A phenylalanine on one strand of SirA, the sporulation inhibitor of replication protein from Sinobaca, offered its ring to a 73-residue minibinder. Nearby lay a tyrosine and exposed leucines, with charged side chains around the edges.

The target sequence: MEDVKMIEEEHLQTADRYLLTELLVNTMEQDRSFFLEKTMKLGHFYQELFDVLILRIKQDLHDIKLSLKQQDIRLARSDEAYPGFIVYDIYCCGRHERLHLLKLNMKKRISELLRYYLLDDTSFFDIYYAFK

The starting binder: MKLTKEEVIELLEDFDEAMEAVKEAIEKEGKPIYITFVDPNGKEVFAGEISDAEEEFEELKKKLEEYIKEKLQ

Backbone model:
Amino acid sequence: MEDVKMIEEEHLQTADRYLLTELLVNTMEQDRSFFLEKTMKLGHFYQELFDVLILRIKQDLHDIKLSLKQQDIRLARSDEAYPGFIVYDIYCCGRHERLHLLKLNMKKRISELLRYYLLDDTSFFDIYYAFK
Amino acid sequence: MKLTKEEVIELLEDFDEAMEAVKEAIEKEGKPIYITFVDPNGKEVFAGEISDAEEEFEELKKKLEEYIKEKLQ
């Protein structure tokens, strides 16, 4: 008797976190250049803030990448076109599944992740208010 | 986080678009797919495996409606 083994939800969640976090970093690095527009009076300062956030997010991305390695998860972008989706192939423990990421949600999902990094770190605001 | 009326309208439109995309993806895949669906603020509405978009449409719509009730006030 042959069992069909599915990738556990925990592994799918780890892969999803990695892909969203990587997309966030890549998006922020792309957007970073726009802070040097002539109309921005504090553009260099905004870049410095962005760079601090990018560093924090990259540290988490590194940790998630280690978790993928520990769980023996391999990810590859799928070549097949799925209208409305970004699709990745997930390989884990001799199993294969596809992760379908809804395009219409992706900007919203990385924006929420960025809000977490920006607003959920109380040490930033603790330092700020300590000088008032 | 509360949803505005405009965000509720967007969420309802996003749901219909997502379910159409899911239907096509299941047909192409030939098996169930796992998706995550979020509101305009990026908060999860539901996540899970969908086997048949048409059969599961009403159940997922009920989850969406309960989510909206919770977020309106």

The binder laid its first helix across the target's Tyr82, Phe85, Leu102 and Leu104, while its first strand reached the target's Asn105 and Arg109. Every structure and binding effect described here came from computation, with nothing measured. Each mutant was built on the current lead, the best design up to that point, and compared with it.

The first mutant put asparagine in place of Lys43, a binder loop residue that formed a salt bridge with the target's Glu112. According to the prediction, the swap made the binder worse at holding the target. Asn43 found no lasting partner, probably because a short, neutral amide could replace neither lysine's reach nor its charge. The lysine stayed.

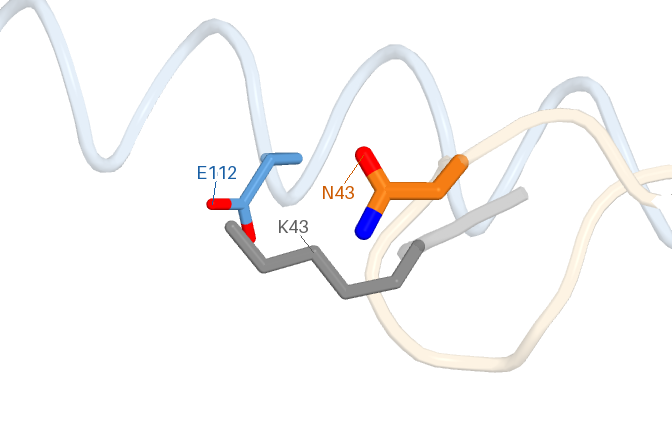
Asparagine in place of Lys43 near the target's Glu112, with the old side chain gray, the new one orange and target residues blue. In every panel, a dashed line is a polar contact in that particular model; some don't hold up in repeat predictions, and the text doesn't count them.

Next came isoleucine in place of Thr36, on the binder's first strand, where threonine only grazed the target's Leu102 and Asn105. Modelled in complex with the target, this mutant seemed a much stronger binder, and it became the current lead. Ile36 rested against the target's Arg109, and the binder's Glu29 settled against Tyr82 of the target. Arginine has a long hydrocarbon stem beneath its charged tip, which plausibly suited a larger, nonpolar neighbour. Isoleucine also fits strands well.

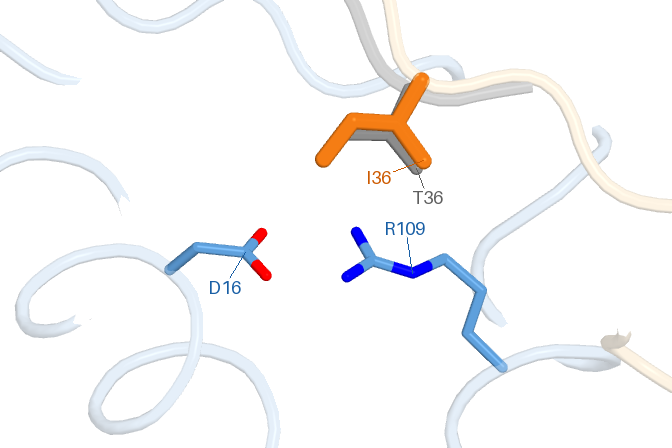
Isoleucine in place of Thr36, with the target's Asp16 and Arg109.

One position along, asparagine went in place of Phe37, whose ring brushed the target's Leu102, Leu104 and Asn105. Versus the current lead, the mutant was predicted to bind far worse, and it was dropped. The model could no longer place the binder reliably. Such light contacts hardly explain so large a loss, so the ring may have been supporting the binder's own fold.

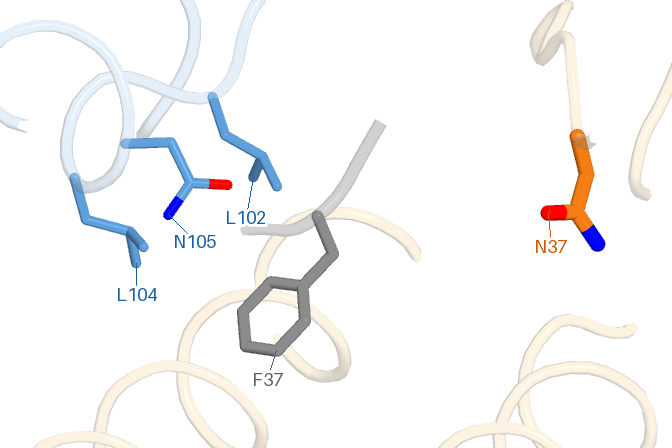
Asparagine in place of Phe37, laid onto the earlier design's pose beside the target's Leu102, Leu104 and Asn105.

A double mutant put asparagine in place of Lys28 and arginine in place of Lys31. Lys28, on the first helix, lay against the target's Tyr82 and hydrogen-bonded to its Ala81 backbone, while Lys31, in a loop, had no regular partner. The prediction had the pair weakening the binder's hold, and neither swap was kept. Asn28 still met Tyr82 but lost the hydrogen bond, Arg31 skimmed the target's His96 and Arg98, and the binder's Ala25 left Tyr82. Lost reach at position 28 was a plausible cause, though the swaps were not separated.

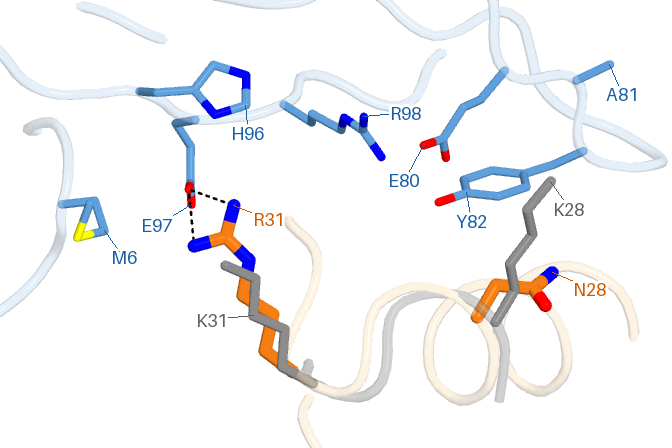
Asparagine in place of Lys28 and arginine in place of Lys31, with target residues including Ala81, Tyr82, His96 and Arg98.

Arginine in place of Lys31 then returned, alongside leucine in place of Ala21, a helix residue touching the target's Phe85. In the modelled complex this looked like a stronger binder, and both swaps entered the current lead. Leu21 covered the target's Gly84 as well as Phe85, while Arg31 made only glancing contact with its His96 and Glu97. Glycine leaves room that a leucine could fill, making that the likelier explanation, but neither swap was tested alone.

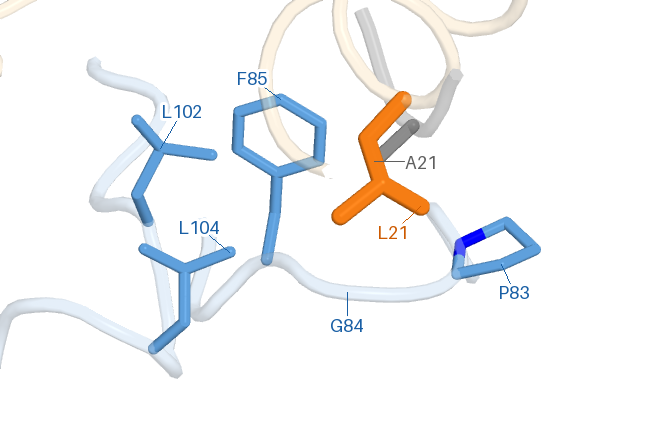
Leucine in place of Ala21, with the target's Pro83, Gly84, Phe85, Leu102 and Leu104.

The following mutant had histidine in place of Lys43, the binder's salt-bridge partner for the target's Glu112. Its computed binding was worse than the current lead's, so lysine remained. His43 touched and hydrogen-bonded to Glu112, but the salt bridge went, as did the backbone hydrogen bond from the binder's Asn41 to the target's Arg115. Histidine is mostly uncharged at neutral pH, so this result, like the asparagine one, suggested that charge mattered here.

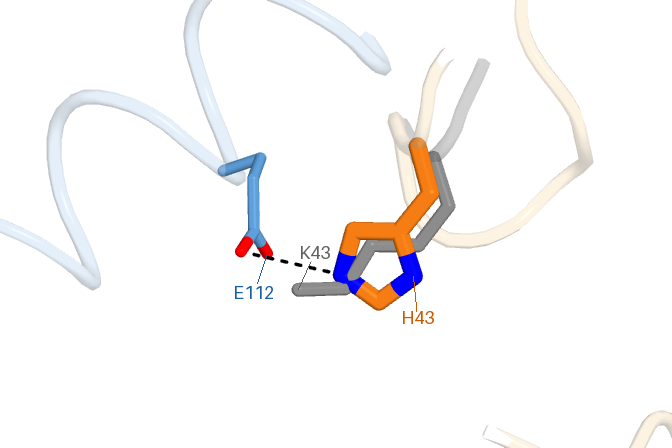
Histidine in place of Lys43, with the target's Glu112.

Phenylalanine in place of Leu21 was paired with arginine in place of Lys28. The leucine covered the target's Gly84 and Phe85, and the lysine now met its Glu80 and Tyr82. According to the prediction, the pair left the binder worse at holding on, and it was set aside. Phe21 reached further, adding the target's Pro83 and Leu104, while Arg28 kept Tyr82 and bonded to the Ala81 backbone but lacked the salt bridge to Glu80. Either an awkwardly bulky ring or the missing bridge could have been responsible.

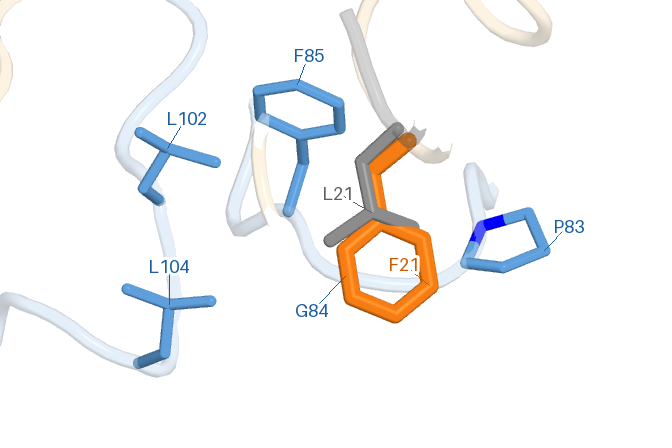
Phenylalanine in place of Leu21, with the target's Pro83, Gly84, Phe85, Leu102 and Leu104.

Aspartate in place of Leu21 changed the same contact with the target's Gly84 and Phe85, this time alone. The modelled mutant seemed a weaker binder, and leucine stayed. Asp21 still touched Phe85 but no longer covered Gly84. Despite some new contacts elsewhere, pressing a short, charged group against a nonpolar surface probably carried a cost.

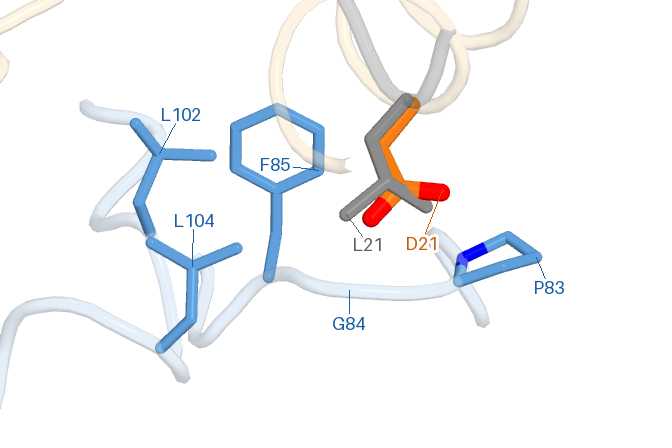
Aspartate in place of Leu21, beside target residues including Gly84 and Phe85.

Earlier on that helix, leucine went in place of Asp14, which leaned on the target's Leu104 and formed a salt bridge with its Lys108. Against the current lead, predicted binding was far worse, and the swap was discarded. No dependable arrangement of the complex emerged. A leucine might seem a natural neighbour for Leu104, but the charge pairing was apparently worth more.

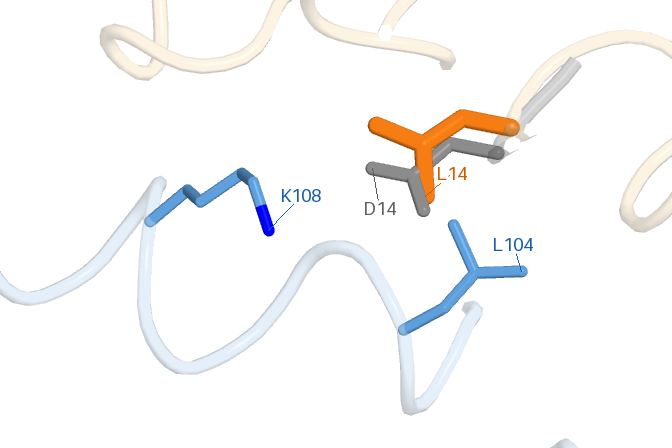
Leucine in place of Asp14, with the target's Leu104 and Lys108.

Isoleucine in place of Asp14 offered the target's Leu104 and Lys108 a differently branched side chain. The prediction again gave the binder a much poorer hold, so aspartate remained. Ile14 only brushed the target's Leu104 and Asn105, and the binder's Glu29 and Asn41 lost contacts too. Both nonpolar replacements removed the bridge to Lys108, their likeliest shared problem.

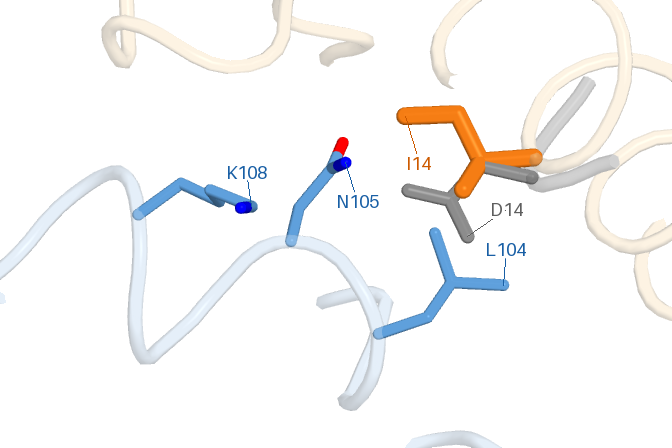
Isoleucine in place of Asp14, with the target's Leu104, Asn105 and Lys108.

On the binder's second strand, arginine went in place of Glu49, which had no consistent contact with the target. In the model this mutant appeared to bind more strongly, and it became the current lead. Arg49 lay against the target's Met6, hydrogen-bonded to its Ile7 backbone and formed a salt bridge with its Glu97. Reversing the charge probably turned an idle position into a partner for that acid, with arginine's length bringing the other contacts within reach.

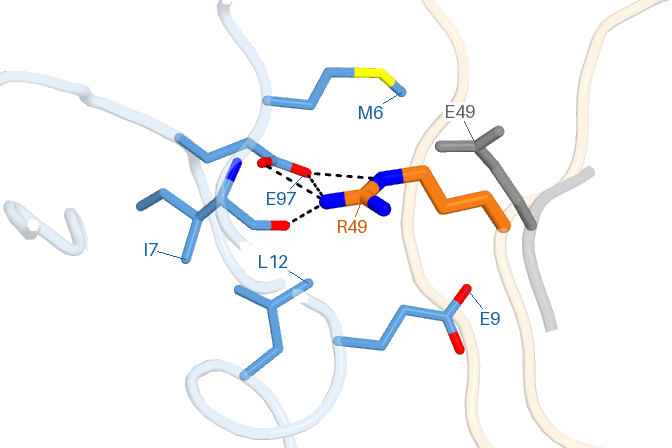
Arginine in place of Glu49, with target residues including Met6, Ile7 and Glu97.

Valine in place of Glu17 came with isoleucine in place of Val38. Glu17 touched the target's Leu104, while Val38 sat against its Asn105 and Arg109 and made a backbone hydrogen bond to Asn105. The pair was predicted to bind worse than the current lead and was not kept. Val17 still met Leu104 and Ile38 added the target's Lys108, but the backbone bonds from binder positions 38 and 41 disappeared. Extra bulk may have nudged the strand, or valine may have suited the helix poorly.

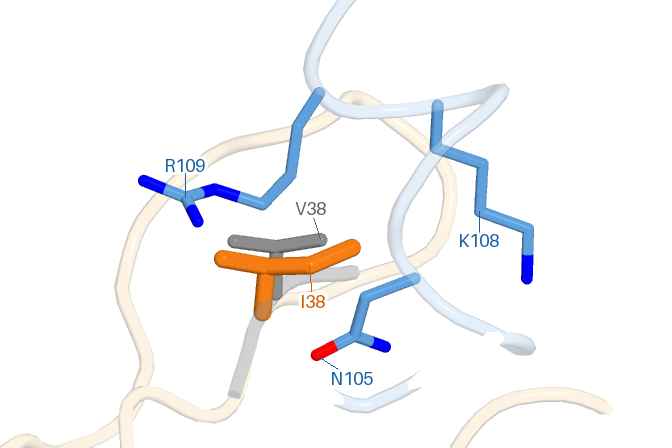
Isoleucine in place of Val38, with the target's Asn105, Lys108 and Arg109.

Phenylalanine then went in place of Ala18, a helix residue facing the target's Leu102. By the prediction, this loosened the binder's hold, and alanine stayed. Phe18 reached no new partner, and although the binder's Phe37 gained contact with Leu102, its Glu29 slipped off the target's Tyr82. The space was perhaps too tight for a ring.

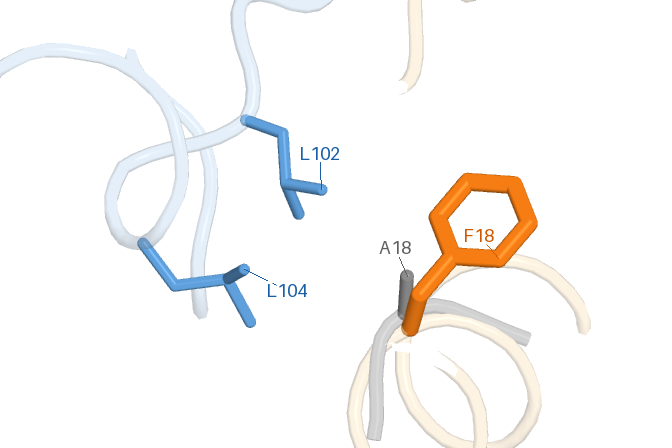
Phenylalanine in place of Ala18, with the target's Leu102 and Leu104.

Another mutant combined aspartate in place of Glu29 with serine in place of Asp39. Glu29, at the end of the first helix, touched the target's Tyr82, Arg98 and His100, hydrogen-bonding to the tyrosine and pairing with the arginine's charge. Asp39, in a loop, just grazed the target's Lys108. The modelled complex suggested a much weaker binder, and both swaps were dropped. Asp29 kept the polar links and added a hydrogen bond to His100, but lay less snugly against Arg98 and His100. Ser39 still grazed Lys108, the binder's Asn41 lost its bond to the target's Arg115, and new contacts appeared with the target's Phe131. These shifts did not clearly explain so large a drop, and either swap could have contributed.

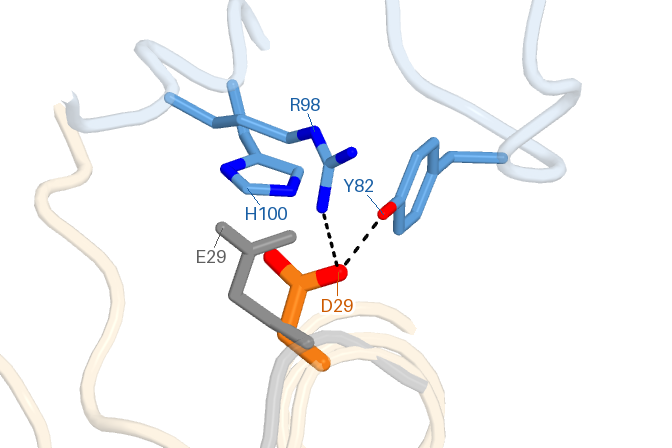
Aspartate in place of Glu29, with the target's Tyr82, Arg98 and His100.

Lysine in place of Glu29 altered that same cluster, together with phenylalanine in place of Arg31, which by now hydrogen-bonded to the target's His96 backbone. Versus the current lead, computed binding was far worse, and the pair was rejected. Lys29 only skimmed the target's Tyr82 and Arg98, Phe31 had no stable partner, and the binder's Lys28 lost its links to the target's Glu80 and Ala81. Repulsion between Lys29 and Arg98 was a likely factor, though the lost bond at position 31 may also have counted.

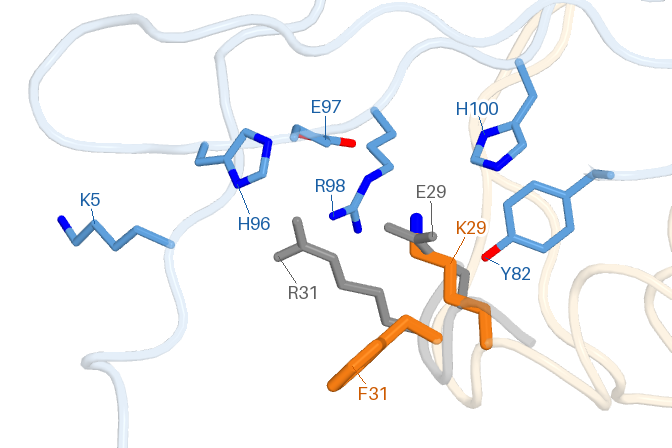
Lysine in place of Glu29 and phenylalanine in place of Arg31, with target residues including Tyr82, His96, Arg98 and His100.

Lysine in place of Ala18, opposite the target's Leu102, was tried with glutamine in place of Lys43, opposite its Glu112. The prediction made this binder worse at holding the target, leaving the current lead unchanged. Gln43 touched Glu112 without a salt bridge. Lys18 still met Leu102, but the binder's Asp14 and Glu17 came away from the target's Leu104, and its Leu21 from the target's Gly84. Crowding under the helix and lost charge in the loop would both fit the earlier mutants at these positions.

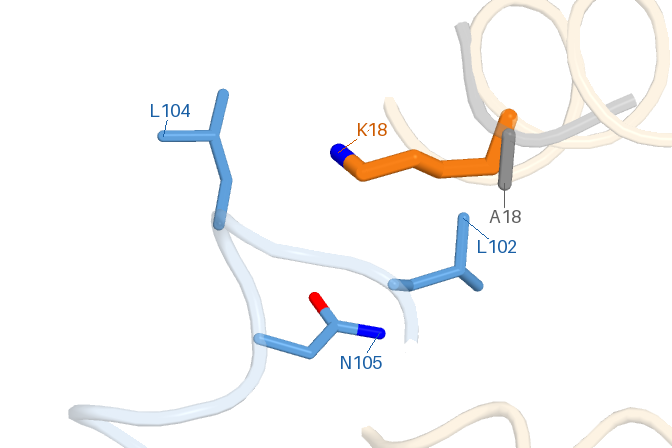
Lysine in place of Ala18, with the target's Leu102, Leu104 and Asn105.

The best design overall carried leucine in place of Ala21, arginine in place of Lys31, isoleucine in place of Thr36 and arginine in place of Glu49. It was predicted to bind far better than the starting design, with a confidently modelled interface.

The final sequence: MKLTKEEVIELLEDFDEAMELVKEAIEKEGRPIYIIFVDPNGKEVFAGRISDAEEEFEELKKKLEEYIKEKLQ

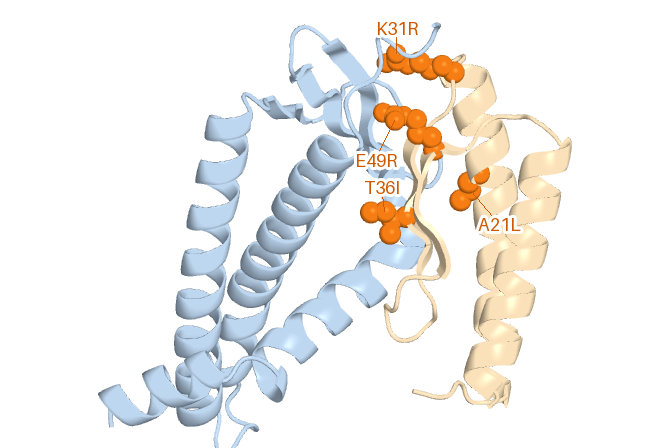
The final complex, with the target pale blue, the binder pale orange and side chains that differ from the start shown as orange spheres.

The predictions favored nonpolar side chains sized to their spaces: a small alanine at binder position 18 against the target's Leu102, leucine at 21 over its Gly84 and Phe85, and isoleucine at 36 against its Arg109 and Asp16. They also favored keeping the binder's Phe37, despite its light contacts, and probably Val38, whose backbone bonded to the target's Asn105.

Around that centre, they favored complementary charges: the binder's Asp14 for the target's Lys108, Lys43 for Glu112 and Arg49 for Glu97. With less certainty, since these positions changed only in double mutants, they supported the binder's Glu29 for the target's Arg98 and Lys28 for its Glu80. The changes to avoid, on this computed evidence, were trading those charges for neutral groups, crowding position 18, putting an acid at 21 and replacing the ring at 37 with a small polar side chain.